# Side-chain preferences of a nanobody against a non-specific lipid-transfer protein

A lone glutamate stood out at the site examined here, the only charged residue in a patch of hydrophobic and small or neutral polar neighbours. The target was a non-specific lipid-transfer protein from the plant order Lamiales, and the binder was a nanobody (VHH) of 119 residues. All structures and binding outcomes described below were computed, not measured.

Target sequence: MAGCSTVRCFWALVLMGLVALGPQVWAEIQCNDAVSQVLPCEAYLLSGEAQPNAACCAAVQSLDKMAMSSTGDRRAICQCFKGIASSLPLNLDKAQRLPNLCHVTINIKIDPNVNCDRI

Starting nanobody: EVQLVESGGGLVQPGGSLTLSCAASGSISSIYMMAWYRQAPGKKRELVAGIFSNGLLWYMDSVKGRFTISRDNAKNSVYLQMNSLRAEDTAVYYCAALKITAGSAVHYWGQGTLVTVSS

Folding the sequences together gives this model.
């Protein structure tokens, strides 16, 4: 009979497997979740509304809080909205005014040319 | 993946009407926008009309009041009703799905259907 404890051999293999998987990035918001939060902003960004509504500004402020508390979330939000700005005929002037109109000062930009690695 | 199949293109006289259809299949549960684009010879592909996941509609200025985008969720299909057609509406029309993944925005395209407006 094999004298090796299968429990100790299994623990060694399990530990090596867990290390090989590496740590997960904890703070990254997914782009689909970020876009879902700002759906109320579409009337301002894509149609003729002159001002963002309260639901839009609440969403922008929530994303700003995430971006302030995590570099991972800030970069993820930036990359997400960079792709959206490339994909939709947004009024970029309105998009640039949105943080100020919602009383947010962090650099969350809806801009197809932003460098998300520098924020 | 998302597969898109267009139909309904053809030759129509100025002032006439045409309905384009697009059936979507595959991984369709997280589509952010279904849309119609068009490309005339020698011109860039341009967004004509879109319907967002929250039901918001968008139209380019030159088609407002003439074109109507709609969706049938039971058939996973979108339609473009085109009325009062003009010679400048002549183009290949493409159905598109904009999917927002965890990391990026991705377009899926149909093969296109030709609309010719000519007397």
């Amino acid at each position: 009979m094999a004298g090796c404890s299968t429990v100790r051999c299994f623990w060694a293999l399990v530990l090596m497997g867990l290390v090989a998987l590496g740590p997960q990035v904890w703070a990254e918001i997914q782009c689909n979740d970020a876009v879902s939060q700002v759906l109320p902003c579409e009337a301002y960004l894509l149609s003729g509304e002159a001002q963002p509504n309260a639901a839009c500004c609440a969403a922008v402020q929530s994303l700003d809080k995430m971006a302030m508390s995590s570099t991972g979330d800030r970069r993820a939000i930036c990359q997400c909205f960079k792709g959206i700005a490339s994909s939709l005929p947004l009024n970029l002037d309105k998009a640039q005014r949105l943080p100020n109109l919602c009383h947010v000062t962090i650099n969350i930009k809806i801009d197809p040319n932003v460098n998300c690695d520098r924020i | 993946e998302v597969q898109l199949v267009e139909s309904g293109g053809g030759l129509v006289q100025p002032g006439g009407s045409l309905t384009l259809s697009c059936a979507a299949s595959g991984s369709i549960s997280s589509i952010y926008m279904m849309a119609w684009y068009r490309q005339a010879p020698g011109k860039k592909r341009e967004l004509v009309a879109g319907i967002f996941s929250n039901g918001l509609l968008w139209y380019m200025d030159s088609v407002k009041g003439r074109f109507t985008i709609s969706r049938d969720n039971a058939k996973n299909s979108v339609y473009l009703q085109m009325n009062s057609l003009r010679a400048e509406d002549t183009a290949v029309y493409y159905c598109a799905a904009l999917k927002i993944t965890a990391g990026s925005a991705v377009h899926y395209w149909g093969q296109g259907t030709l609309v010719t407006v000519s007397s």

Residues were numbered sequentially along each chain, not by an antibody scheme. Each mutant was made from and compared with the parent, the best design up to that point.

## Positions in the CDR2 and CDR3 loops

The L56Q mutant, in the binder's CDR2, ranked worse than the starting design. The change replaced a hydrophobic leucine with a polar amide. Neither design could be placed on the target with confidence, so the loss could not be traced to a contact, and leucine was retained.

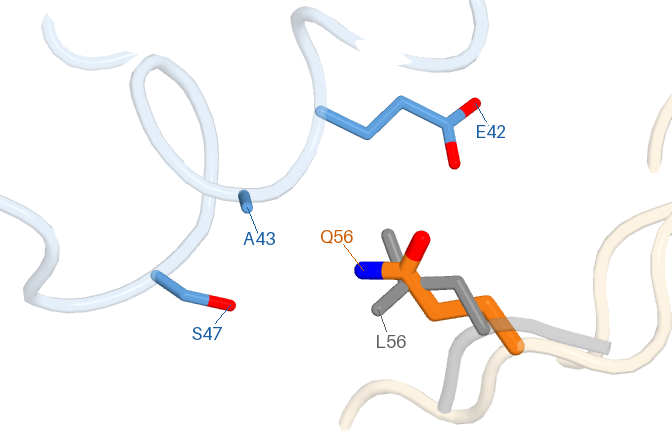
The binder's L56Q change with target residues E42, A43 and S47, coloured as in all close-ups: old side chain gray, new side chain orange and target residues blue. In every panel, a dashed line is a polar contact in that particular model; some don't hold up in repeat predictions, and the text doesn't count them.

With S104D, in CDR3, computed binding went down. Aspartate added bulk and a negative charge where serine had offered only a small hydroxyl group. The binding geometry was too uncertain to show which property mattered.

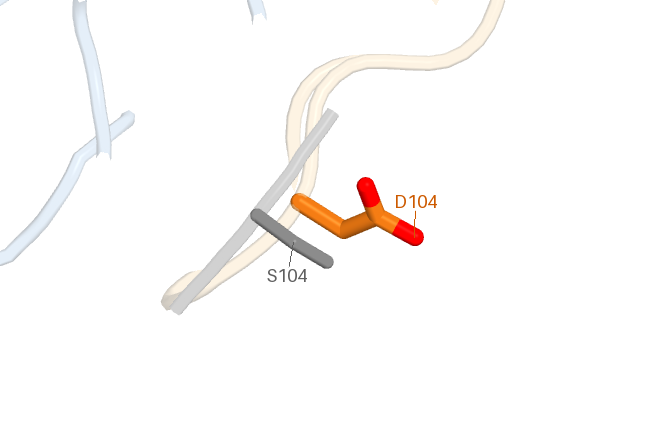
The binder's S104D change, with no target residue close enough to be drawn.

F52R weakened the modelled interaction. An aromatic ring in CDR2 gave way to a long, positively charged side chain. Arginine is costly to bury without a polar partner, but no reliable pose was available to test that explanation.

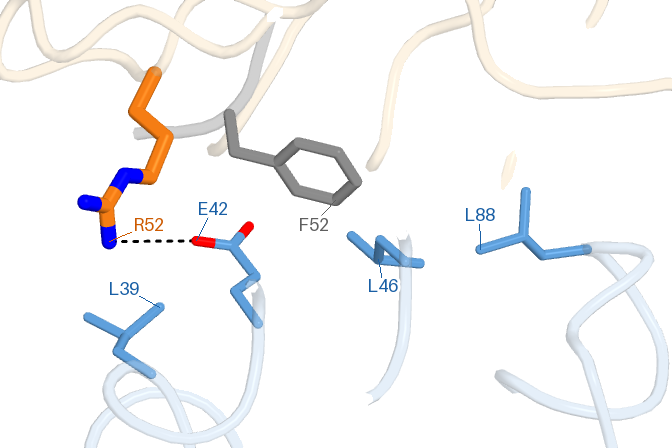
The binder's F52R change with target residues L39, E42, L46 and L88.

The CDR3 mutant T101R ranked about level with the parent. Threonine had no dependable placement, whereas the arginine lay at the edge of contact with target residues C31, Q79 and G83. These glancing approaches brought no evident benefit, and the change was not carried forward.

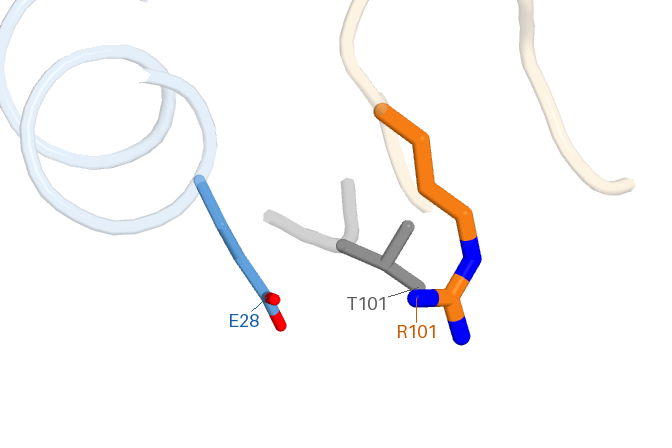
The binder's T101R change with target residue E28, the old binder laid onto the new pose.

L56N left computed binding essentially unchanged, and the parent was kept. Asparagine carries the same amide as glutamine on a shorter side chain, so polarity alone could not account for the poorer ranking of L56Q. With the poses unresolved, the difference remained unexplained.

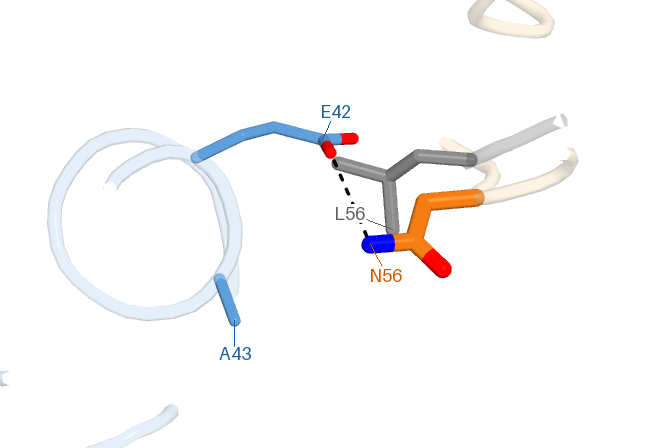
The binder's L56N change with target residues E42 and A43.

When I100V was introduced into CDR3, the modelled interface deteriorated. Valine preserved the branched, hydrophobic character of isoleucine but was one carbon smaller. Reduced nonpolar surface was a possible cause, although neither design gave trustworthy contacts.

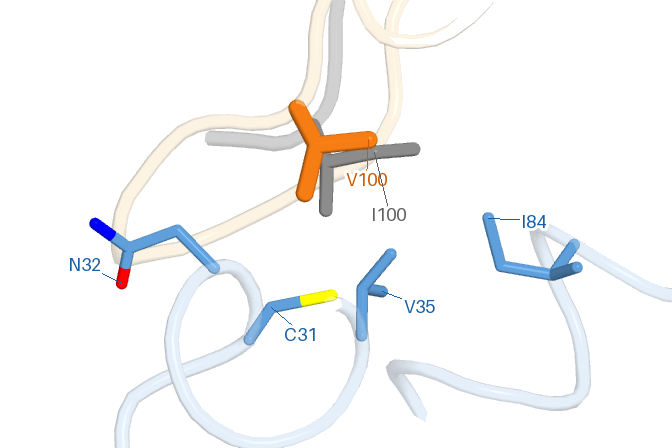
The binder's I100V change with target residues C31, N32, V35 and I84.

S53A made little difference to the ranking and was not adopted. Removing this CDR2 hydroxyl left the binder's position as uncertain as before, and nothing suggested that the starting design depended on it.

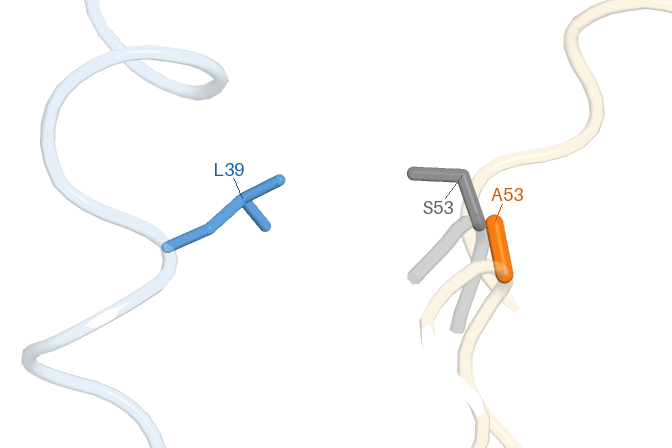
The binder's S53A change with target residue L39.

The L98Y mutant ranked worse. Tyrosine put a larger, more rigid ring and a hydroxyl near the base of CDR3. It may have been harder to accommodate than leucine, but the models were too uncertain to identify a clash.

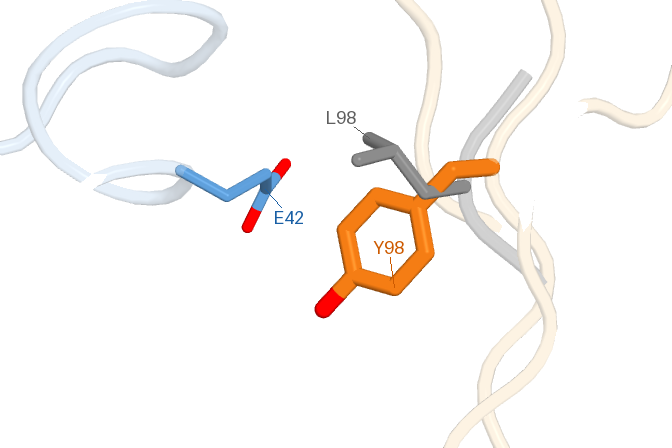
The binder's L98Y change with target residue E42, the old binder laid onto the new pose.

I100S lowered computed binding. Again no pose could be trusted, but serine, like valine, took hydrocarbon away from this position, consistent with a preference for hydrophobic bulk in this background. The starting design remained the parent.

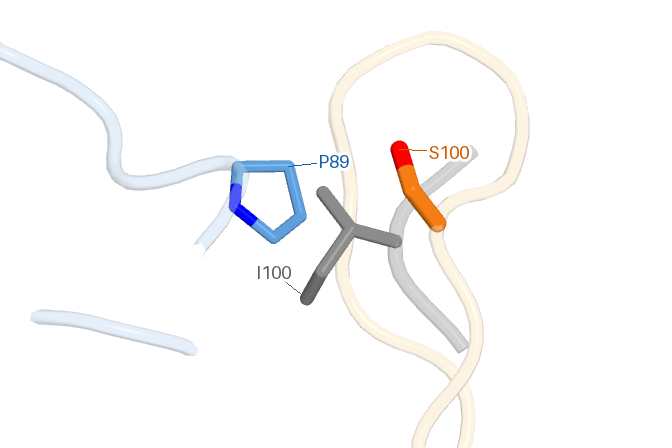
The binder's I100S change with target residue P89, the old binder laid onto the new pose.

## CDR3 and the target surface around C31 and I84

The A105P mutant ranked far better and became the parent. The alanine-containing design had lacked a reliable pose, whereas the proline packed against G83 and I84 in a target helix. Glycine has no side chain and leaves a shallow space on a helix surface that can suit a compact ring. Proline also restricts its own backbone, so it may have both filled that space and held CDR3 in a suitable shape.

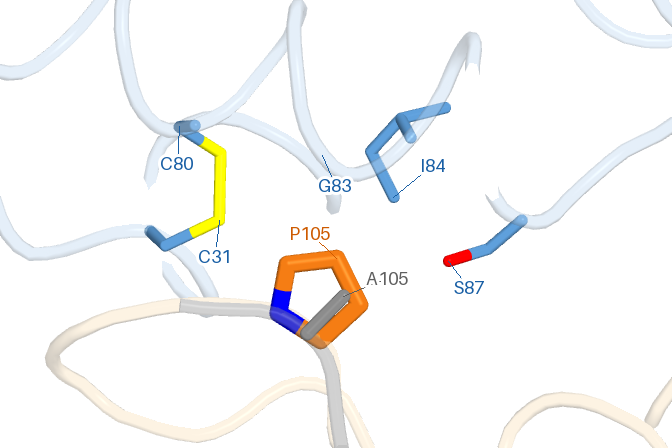
The binder's A105P change with target residues C31, C80, G83, I84 and S87.

With P105I, the modelled interaction became far weaker. Isoleucine still lay against target G83 and I84, but contacts shifted elsewhere. Binder Y32 lost its packing with target L88, as did binder L56 with target L46. Meanwhile, binder F52 met target E42, and binder W58 settled against target L46 and hydrogen-bonded to its backbone. These gains did not compensate, and proline was kept. Since both the smaller alanine and the larger isoleucine fared much worse, proline's shape or backbone constraint probably mattered more than hydrophobicity alone.

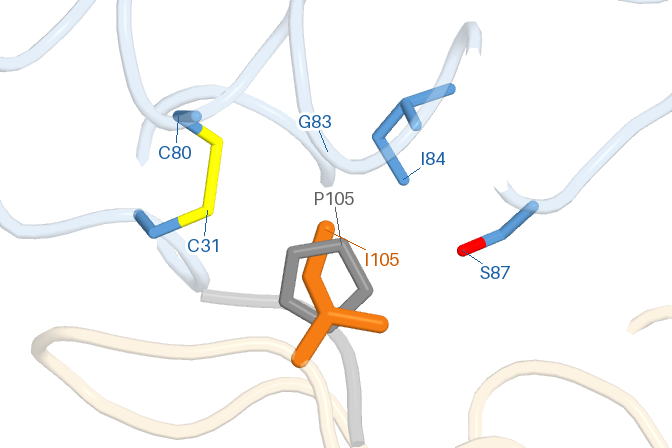
The binder's P105I change with target residues C31, C80, G83, I84 and S87.

S104G improved the modelled interface and was carried forward. Serine and glycine both only grazed target C31, but the neighbouring binder P105 gained packing against target S87. Glycine permits backbone angles that other residues disfavor and may have let the proline seat more fully on the helix. A preference for a small, flexible residue would also fit the earlier loss with aspartate, although that mutant had a different parent.

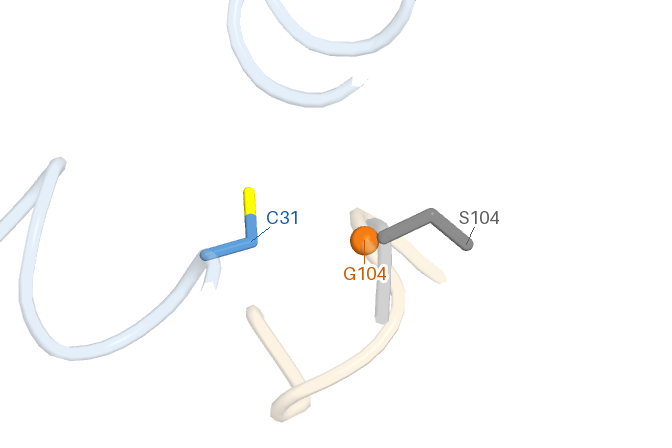
The binder's S104G change with target residue C31.

## CDR2 and the target's P89 and E42

For W58I, computed binding went down. Both tryptophan and isoleucine rested against P89 in a target loop, so the contact survived the change. Proline rings often stack favorably on aromatic faces, and the smaller, branched isoleucine probably offered a poorer surface. Tryptophan stayed.

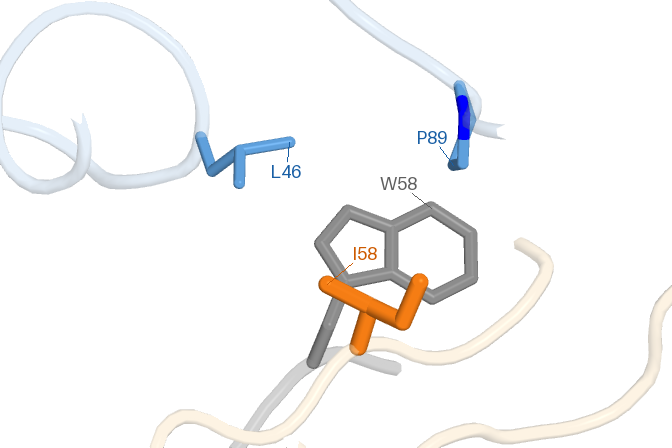
The binder's W58I change with target residues L46 and P89.

N54S strengthened the modelled interaction, and this mutant became the parent. Asparagine had formed a hydrogen bond to target E42, and serine did the same, so the contacts alone did not explain the gain. The shorter serine may have reached the carboxylate with less crowding or less loss of side-chain freedom.

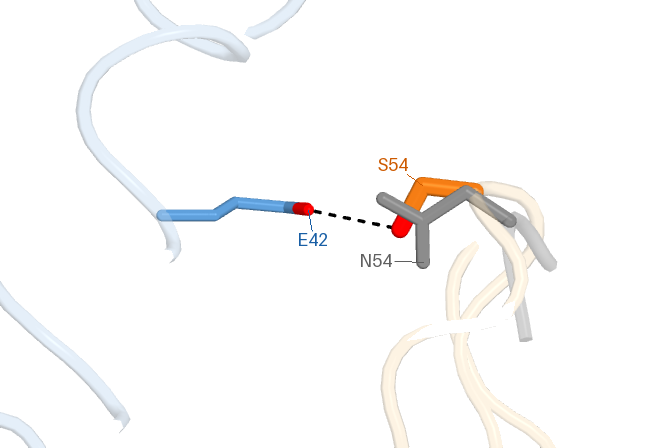
The binder's N54S change with target residue E42.

## The target surface around N32 and L88

The T101L mutant ranked about the same as the parent and was not retained. With either residue, the binder's backbone hydrogen-bonded to the backbone of target N32. Such a bond requires no particular side chain, which plausibly explained the tolerance of leucine and agreed with the earlier neutral result for arginine.

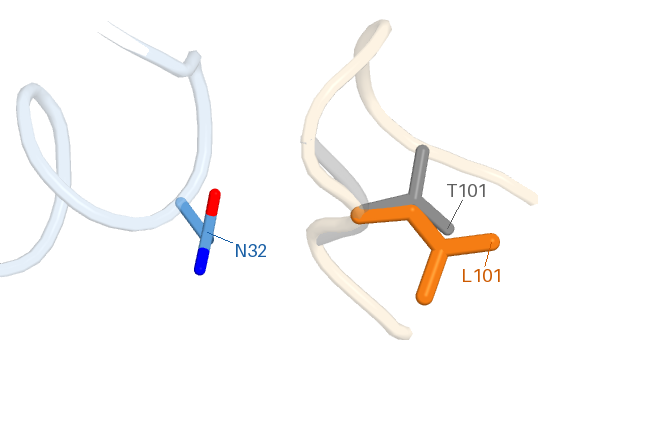
The binder's T101L change with target residue N32.

I100V, made this time in the current parent, left the modelled interaction about as strong as before. Valine preserved the packing of isoleucine against target C31, N32, V35 and I84. The same change had ranked worse in the starting design, so its effect depended on the surrounding sequence. Perhaps a better-seated CDR3 could spare the missing carbon. Isoleucine was kept.

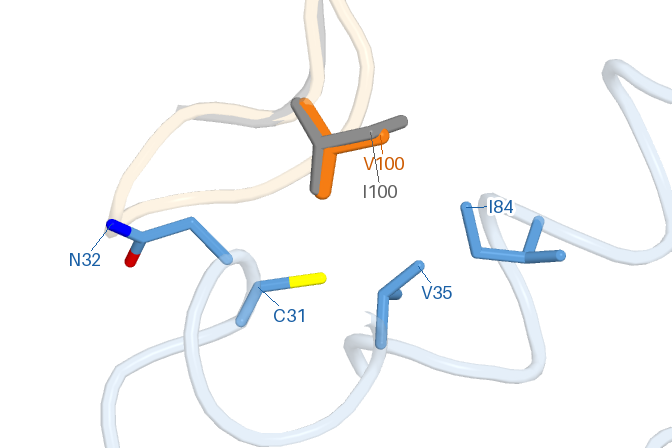
The binder's I100V change with target residues C31, N32, V35 and I84.

With L98I, computed binding held steady. Leucine had packed against target S87 and L88, whereas its isomer only brushed L88. Close packing here therefore seemed dispensable, and the earlier loss with tyrosine may have reflected its bulk or polarity. The parent was unchanged.

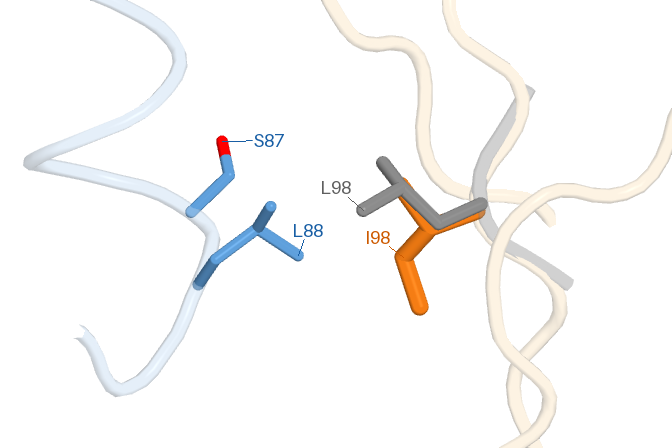
The binder's L98I change with target residues S87 and L88.

F52I had little effect on the ranking and was not adopted. Phenylalanine had bridged target L46 and L88, but isoleucine reached only L46. Binder L56 also exchanged its contact with target L46 for one with E42, and binder Y32 lost its packing against target L39. Taken with the loss for arginine in the starting design, this suggested that a nonpolar side chain mattered more here than an aromatic ring.

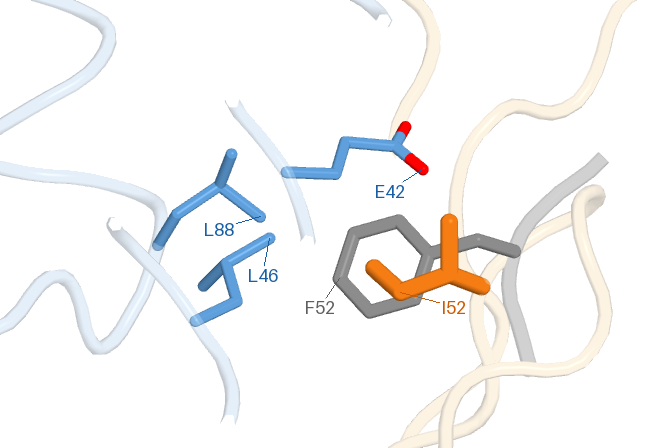
The binder's F52I change with target residues E42, L46 and L88.

## The interface as a whole

The best design of the series carried N54S/S104G/A105P. It ranked far better than the starting nanobody, and its interface was predicted with confidence.

Final nanobody: EVQLVESGGGLVQPGGSLTLSCAASGSISSIYMMAWYRQAPGKKRELVAGIFSSGLLWYMDSVKGRFTISRDNAKNSVYLQMNSLRAEDTAVYYCAALKITAGGPVHYWGQGTLVTVSS

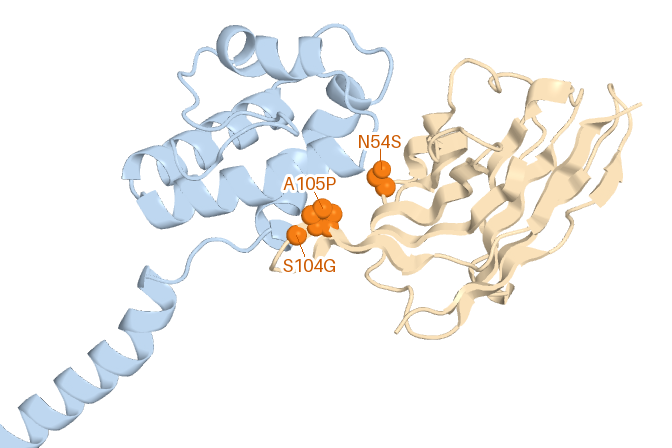
The whole final complex, with the target pale blue, the binder pale orange and the side chains that differ from the start (N54S/S104G/A105P) as orange spheres.

In this model, CDR3 supplied much of the interface. Binder P105 lay against target G83, I84 and S87, while binder I100 covered target C31, N32, V35 and I84. The backbones of binder T101 and A102 hydrogen-bonded to those of target N32 and C31, respectively. Target L88 was surrounded by binder Y32, M33, F52 and L98, and target P89 by binder W58 and the framework residue L47. The lone glutamate, target E42, accepted hydrogen bonds from binder S54 and Y32. Binder Y32, M33, L47 and A102 were never varied, so their roles rested on the model alone.

Against this target, the predictions favored, above all, proline at binder position 105, supported by glycine at 104, a short hydrogen-bond donor at 54 and a broad aromatic face at 58. They favored hydrophobic side chains at 52, 98 and 100, with room for conservative changes in the final design, and were permissive at 101. They disfavored alanine or isoleucine at 105 most strongly, and also isoleucine at 58. On the less certain evidence of the starting background, they argued against arginine at 52, glutamine at 56, tyrosine at 98, serine at 100 and aspartate at 104.